Client: How does a nanobody grip a site made of acidic side chains, exposed strand backbone and a helix face with only small residues? The target is a UPF0033 domain-containing protein from Streptomycetaceae.

Target sequence: MTAAGEADITVDGTGLLCVTLLLGLRAAIEDAAPGTHVHVMATDPAAPLDLPAWCHMTGHHYLGPVPNTAEPPVYALRLTTDARPTHPDAPWHTTEPSAGRREFT

Starting nanobody: QVQLVESGGGVVQPGRSLRLSCAASGFTIINPETGWYRQAPGKQRELVASIRGAKGRTNYADSVKGRFTISRDNSKNTMYLQMNSLKPEDTAVYYCARSKTFFGGDYPKADYWGQGTQVTVSS

In silico complex, binder last:
Amino acid sequence: MTAAGEADITVDGTGLLCVTLLLGLRAAIEDAAPGTHVHVMATDPAAPLDLPAWCHMTGHHYLGPVPNTAEPPVYALRLTTDARPTHPDAPWHTTEPSAGRREFT
Amino acid sequence: QVQLVESGGGVVQPGRSLRLSCAASGFTIINPETGWYRQAPGKQRELVASIRGAKGRTNYADSVKGRFTISRDNSKNTMYLQMNSLKPEDTAVYYCARSKTFFGGDYPKADYWGQGTQVTVSS
């Protein structure tokens, strides 16, 4: 699947600041399976910087902007098995590591 | 192509049970939220039950809690609604639906609907 492909889940963050958008993204993916393709509709100018940073922090795979999207811009990511969830009230703060160790392989 | 095909509707007496099935194709039912909605004559379509994510988190309308159970068989890509203790007020067309677009992650909006199956509860 590419960033241009059909998403399994779309999060509509139109008109939201990235803080609020990322809280909604956390909630939308909380129960989603690894490998899920996610599209994020985002109008905050910070989104193209914040989304890749958020993916790096959590461990999800950032796929980049979806081609030919601008109203609103759409950004793609893929969920990973070993990602760390974020706090429901603090999008830049991960919760405790799983089971006291990191998963690498 | 995405398809949702409902089955299992019918006419039953109050207090009886029915089981609805929703066979899905063109997408995997685990990833988006899927659910059952109903529309009685002259009323707006309302959520009955939904199931979400790999863990299968469920949600029910207050009017059906304890009587209806949503479930799915992921190997058959099929969702079910077990309807027990049926009442005349449950008479409606029942639709299965997919919801893959979330507003801020709170409440998903249904973006694809089946054709519906009639459930009639009457003496």

Consultant: It has to reconcile polar groups with nonpolar packing. Every structure and binding outcome here is a prediction, with no measurement behind it. Numbering is sequential along each chain, and each candidate is compared with the parent, the best design so far.

Client: Binder Ala54, in CDR2, rests against target Ala33 and shares a backbone hydrogen bond with target Asp31. For binding, is A54L an upgrade or a downgrade?

Consultant: A predicted upgrade, and it becomes the parent. Leucine keeps both contacts and may cover that loop more fully, although binder Lys100 loses its salt bridge to target Glu6.

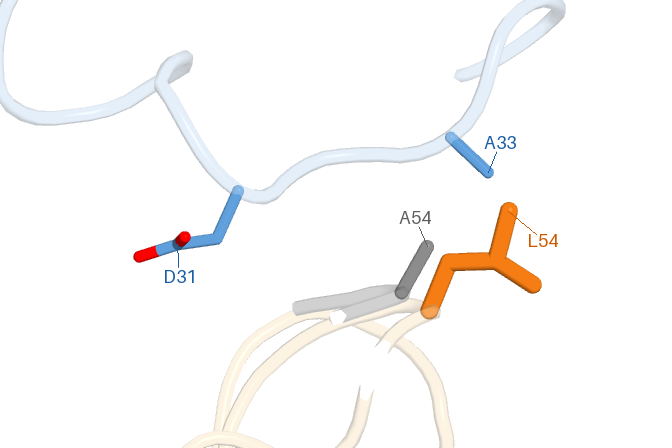
A54L beside target Asp31 and Ala33, with the old side chain gray, the new one orange and target residues blue. Throughout, dashed lines are the polar contacts of just the one model drawn; some don't hold up in repeat predictions, and the text doesn't count them.

Client: Binder Lys55 has no steady partner, while Phe103, in CDR3, leans on target Asp12. Sort K55R/F103I into stronger binder, weaker binder or no change.

Consultant: Stronger binder, as modelled, and both mutations carry forward. Arg55 grazes target Asp31, Ile103 stays against target Asp12, and binder Gly104 gains a backbone hydrogen bond to that aspartate. Neither mutation can be credited alone.

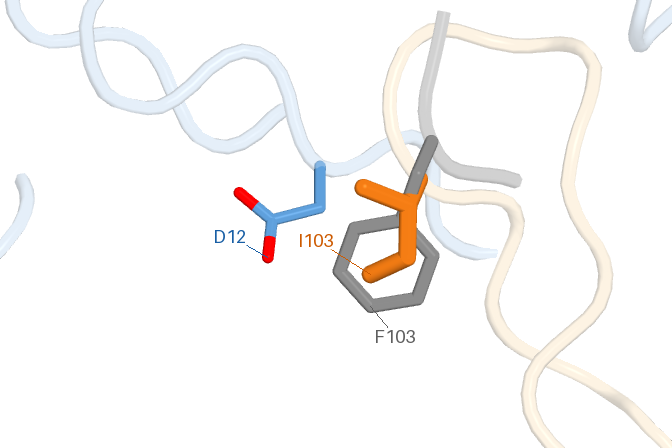
F103I beside target Asp12.

Client: G104N replaces that glycine bonded to target Asp12. What is your best estimate: does it strengthen, weaken or preserve binding?

Consultant: Weakens, by this prediction. Asn104 loses the bond and only brushes target Gly24, while binder Ile103 slips off target Asp12. The loop may need glycine's backbone freedom.

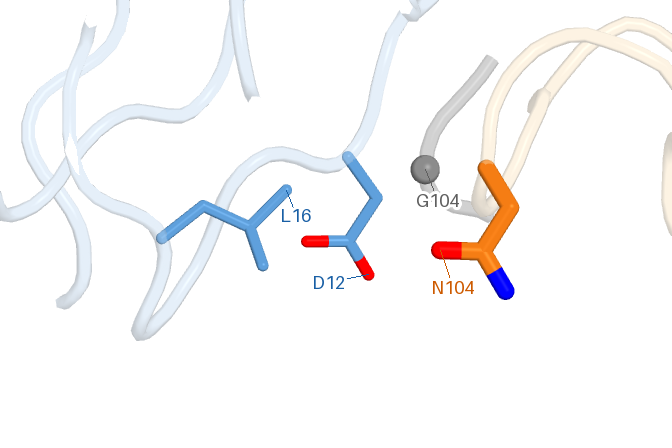
G104N with target Asp12 and Leu16.

Client: Binder Gly105 lightly touches target Val11, Gly24, Ala27 and Ala28. Is G105H an upgrade or a downgrade?

Consultant: A large predicted downgrade. His105 settles against target Leu23, and binder Gly104 loses its backbone bond. There is probably too little room for a ring beside the helix.

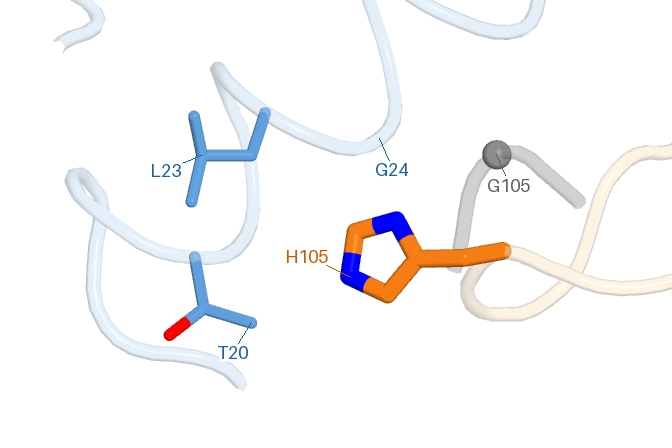
G105H with target Thr20, Leu23 and Gly24, the parent overlaid on the new pose.

Client: Binder Lys100 contacts target Asp8 and hydrogen-bonds to the backbone of target Ala7 and Thr10. Where does K100Y belong: stronger, weaker or unchanged?

Consultant: Far weaker, as computed, with no reliable placement on the target. A rigid ring presumably cannot replace a flexible, positive side chain along this acidic stretch.

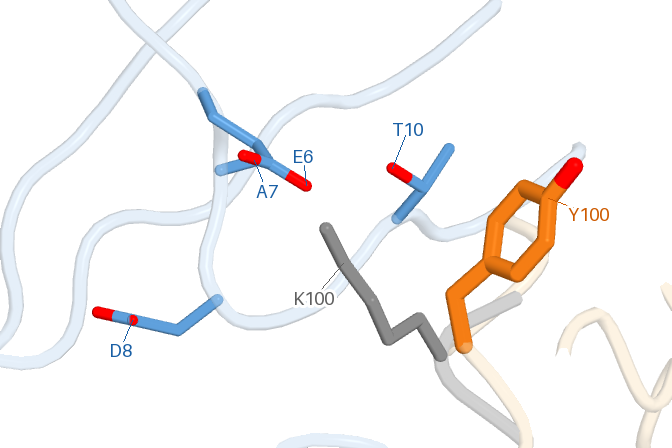
K100Y overlaid on the parent's pose, with target Glu6, Ala7, Asp8 and Thr10.

Client: Binder Asn31, in CDR1, hydrogen-bonds to target Thr36. Do you expect N31R to strengthen, weaken or preserve binding?

Consultant: Weaken it, by this estimate. Arg31 lies against target Asp8 and Thr36 and bonds to the backbone of target Gly35. These contacts may not repay losing asparagine's bond and restraining a longer side chain.

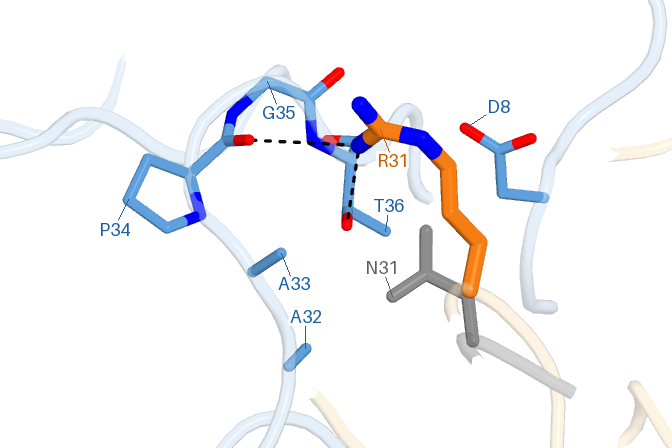
N31R with target Asp8 and Ala32 through Thr36.

Client: Binder Thr101 sits against target Thr10, and Gly105 skims the target helix. Is T101Q/G105M an upgrade or a downgrade?

Consultant: A steep predicted downgrade, leaving the binding arrangement uncertain. Crowding at position 105 would fit the histidine result, but either mutation could be responsible.

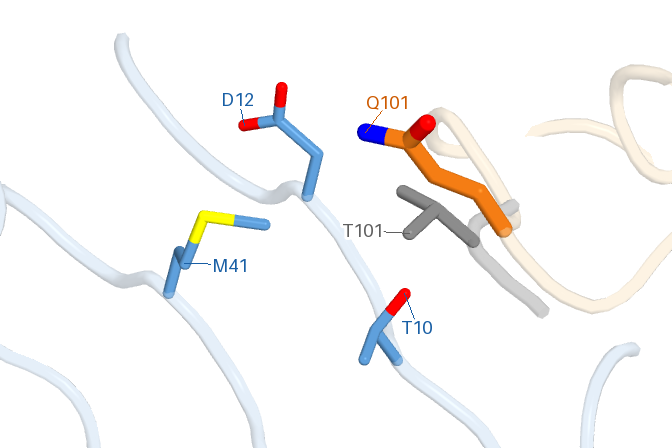
T101Q with target Thr10, Asp12 and Met41.

Client: Binder Phe102 nestles against target Ile9 and Ala28, pairing its backbone with target Thr10 and Asp12. Sort F102Y: stronger, weaker or no change.

Consultant: Essentially no predicted change, so the parent stays. Tyr102 keeps those contacts, suggesting that the ring does the work and the hydroxyl is tolerated.

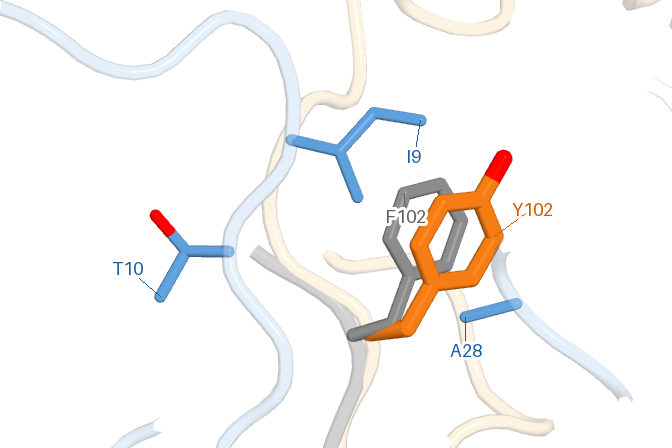
F102Y with target Ile9, Thr10 and Ala28.

Client: T101H changes only the threonine resting on target Thr10. Your best estimate: does it strengthen, weaken or preserve binding?

Consultant: Weakens it greatly, by this prediction. His101 scarcely reaches Thr10, and binder Ile103 loses target Asp12. Threonine's compact, branched shape probably suits this strand-like stretch.

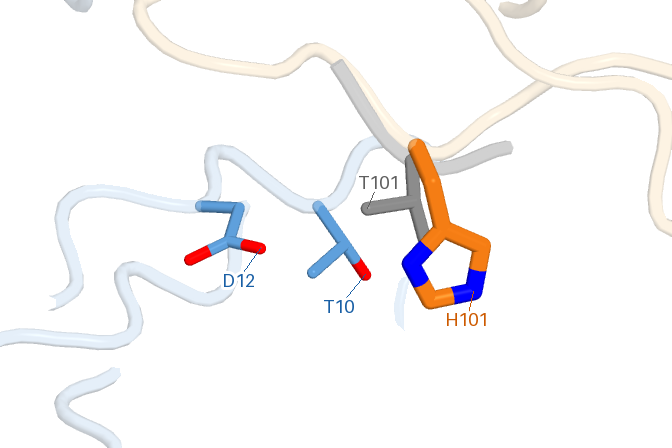
T101H with target Thr10 and Asp12.

Client: Binder Arg52, in CDR2, makes only glancing contact with target Ala27 and Ala28. Is R52W an upgrade or a downgrade?

Consultant: A large computed downgrade, with no dependable pose. Such light contacts hardly explain it, though tryptophan may be too broad to fit.

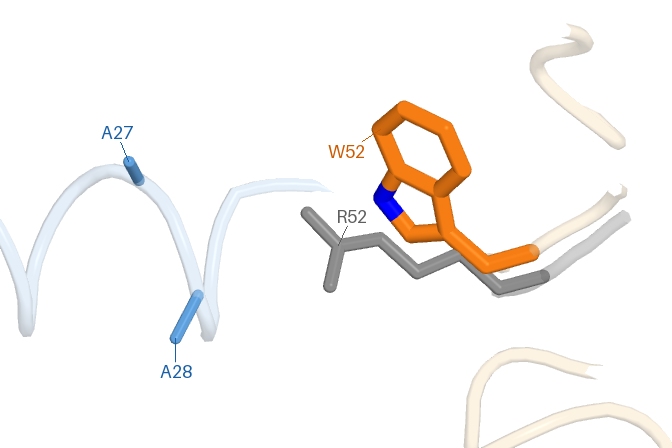
R52W with target Ala27 and Ala28.

Client: F102S removes the ring lying against target Ile9 and Ala28. Which bin: stronger, weaker or no change?

Consultant: Much weaker, as modelled, and the nanobody cannot be placed with confidence. Serine could still pair through its backbone, so the missing nonpolar bulk is the likely cause.

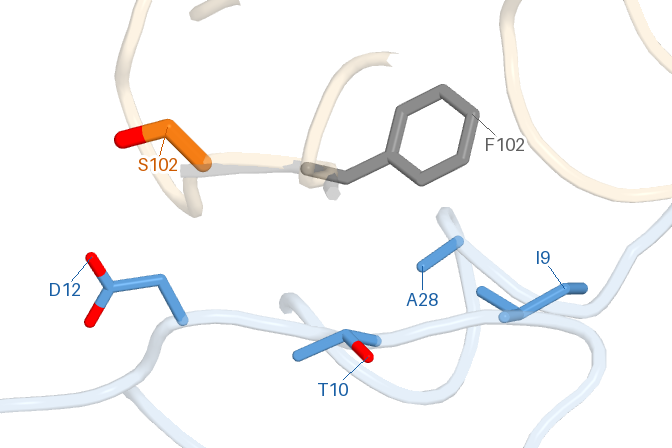
F102S with target Ile9, Thr10, Asp12 and Ala28.

Client: Binder Thr34, in CDR1, has no lasting target contact. Would you estimate that T34M strengthens, weakens or preserves binding?

Consultant: Strengthens, by this prediction, making it the parent. Met34 also has no steady partner. Binder Asn31 gains a hydrogen bond to target Asp8 and binder Leu54 packs against target Asp31, while the binder's Phe102 loses target Ile9 and its Gly104 loses the backbone bond. The benefit seems indirect, perhaps through loop positioning.

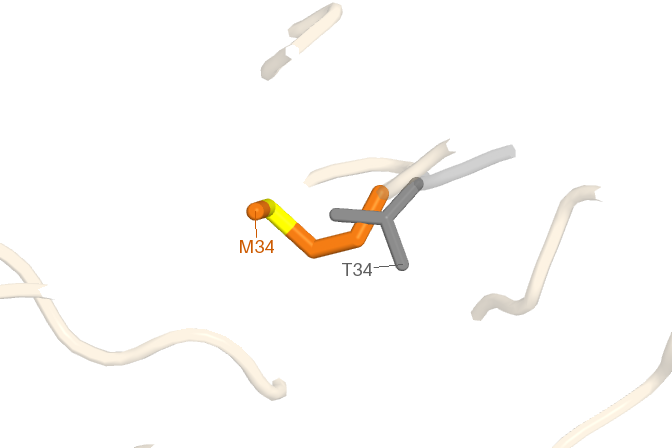
T34M, with no target residue near enough to draw.

Client: Binder Arg55 now touches target Asp31 and bonds to it through its own backbone; binder Arg57 has no steady contact. Is R55H/R57N an upgrade or a downgrade?

Consultant: Neither; a predicted sideways move, and the parent stays. His55 keeps those contacts and adds a hydrogen bond to Asp31, while Asn57 remains unengaged. Neither arginine appears essential.

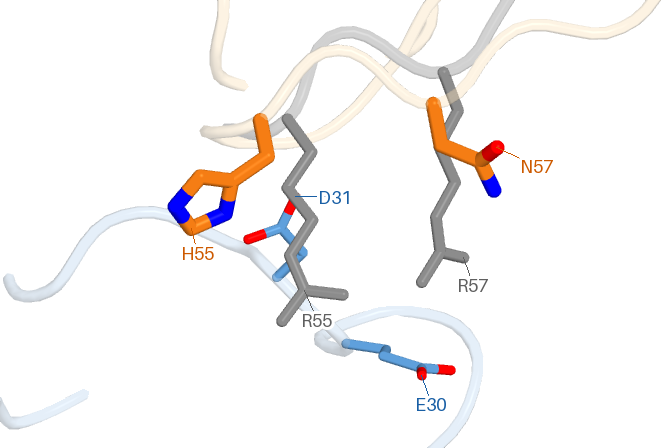
R55H/R57N with target Glu30 and Asp31.

Client: Binder Ile103 presses against target Asp12. Sort I103N into stronger, weaker or unchanged.

Consultant: Weaker, as computed. Asn103 hardly meets Asp12, and binder Phe102 trades target Val11 and Ala27 for Ile9. Nonpolar bulk may steady this loop even beside an acidic residue.

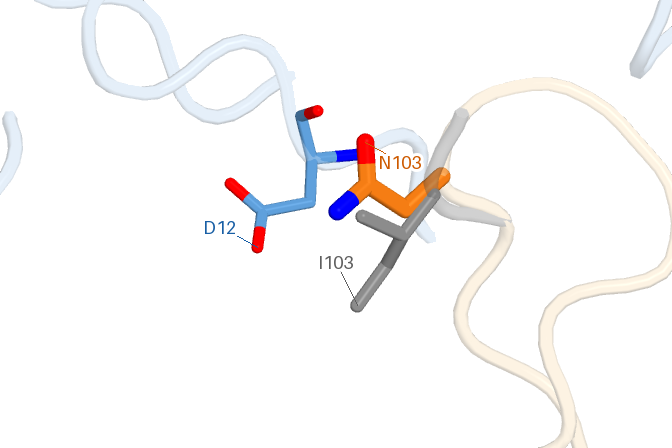
I103N beside target Asp12.

Client: In this parent, Lys100 forms a salt bridge with target Glu6, alongside its bonds to target Ala7 and Thr10. Does K100W strengthen, weaken or preserve binding?

Consultant: Weakens it sharply, by this prediction, and no trustworthy pose emerges. As with tyrosine, an aromatic ring seems a poor substitute for lysine's charge and flexibility.

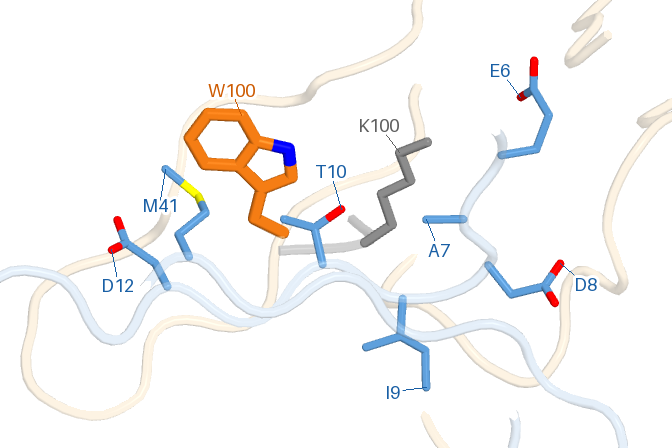
K100W with target Glu6 through Thr10, Asp12 and Met41.

Client: Binder Phe102, still backbone-paired, covers target Val11, Gly24, Ala27 and Ala28; binder Tyr107 grazes target Ile9 and Ala28. Is F102W/Y107R an upgrade or a downgrade?

Consultant: A predicted downgrade. Trp102 keeps the pairing but packs against target Ile9 and Ala28, and Arg107 finds no steady partner. Binder Arg52 gains bonds to the target backbone without rescuing the candidate. The larger ring, the lost tyrosine or both may be responsible.

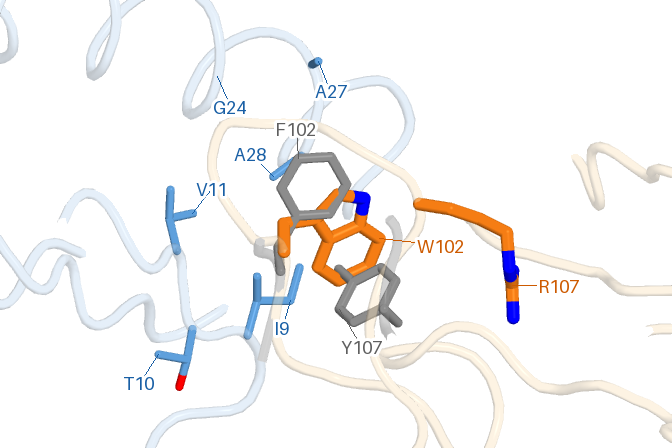
F102W/Y107R with target Ile9, Thr10, Val11, Gly24, Ala27 and Ala28.

Client: Which candidate ranks best overall?

Consultant: T34M/A54L/K55R/F103I. It is predicted to bind far better than the start, with moderate confidence in its modelled interface.

Its sequence: QVQLVESGGGVVQPGRSLRLSCAASGFTIINPEMGWYRQAPGKQRELVASIRGLRGRTNYADSVKGRFTISRDNSKNTMYLQMNSLKPEDTAVYYCARSKTFIGGDYPKADYWGQGTQVTVSS

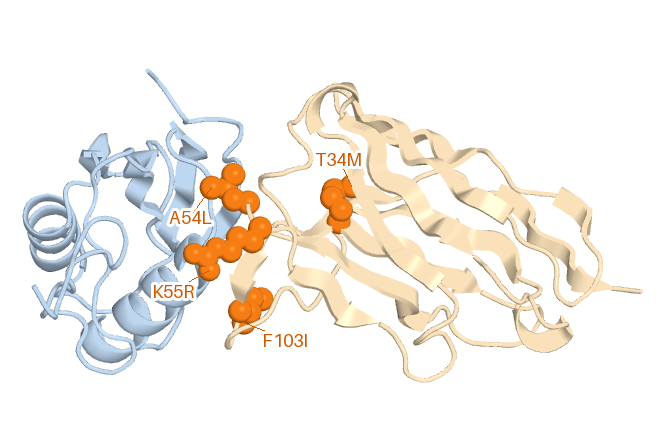
The final complex, with the target pale blue, the binder pale orange and the T34M/A54L/K55R/F103I side chains as orange spheres.

Client: What does this target want from a binder?

Consultant: The predictions favor a CDR3 whose backbone pairs with the target strand at Thr10 and Asp12. On the binder, that means flexible, positive Lys100, compact Thr101, phenylalanine or tyrosine at 102 between the target's strand and helix, and a nonpolar residue at 103. Around that core, they favor Asn31 for hydrogen bonding, Leu54 for packing and Met34 for apparently indirect support, while positions 55 and 57 look more forgiving.

They disfavor aromatics at 100, histidine at 101, small polar residues at 102 or 103, arginine at 31 and tryptophan at 52. At 104 and 105, beside the target helix, they favor keeping glycine and avoiding added bulk.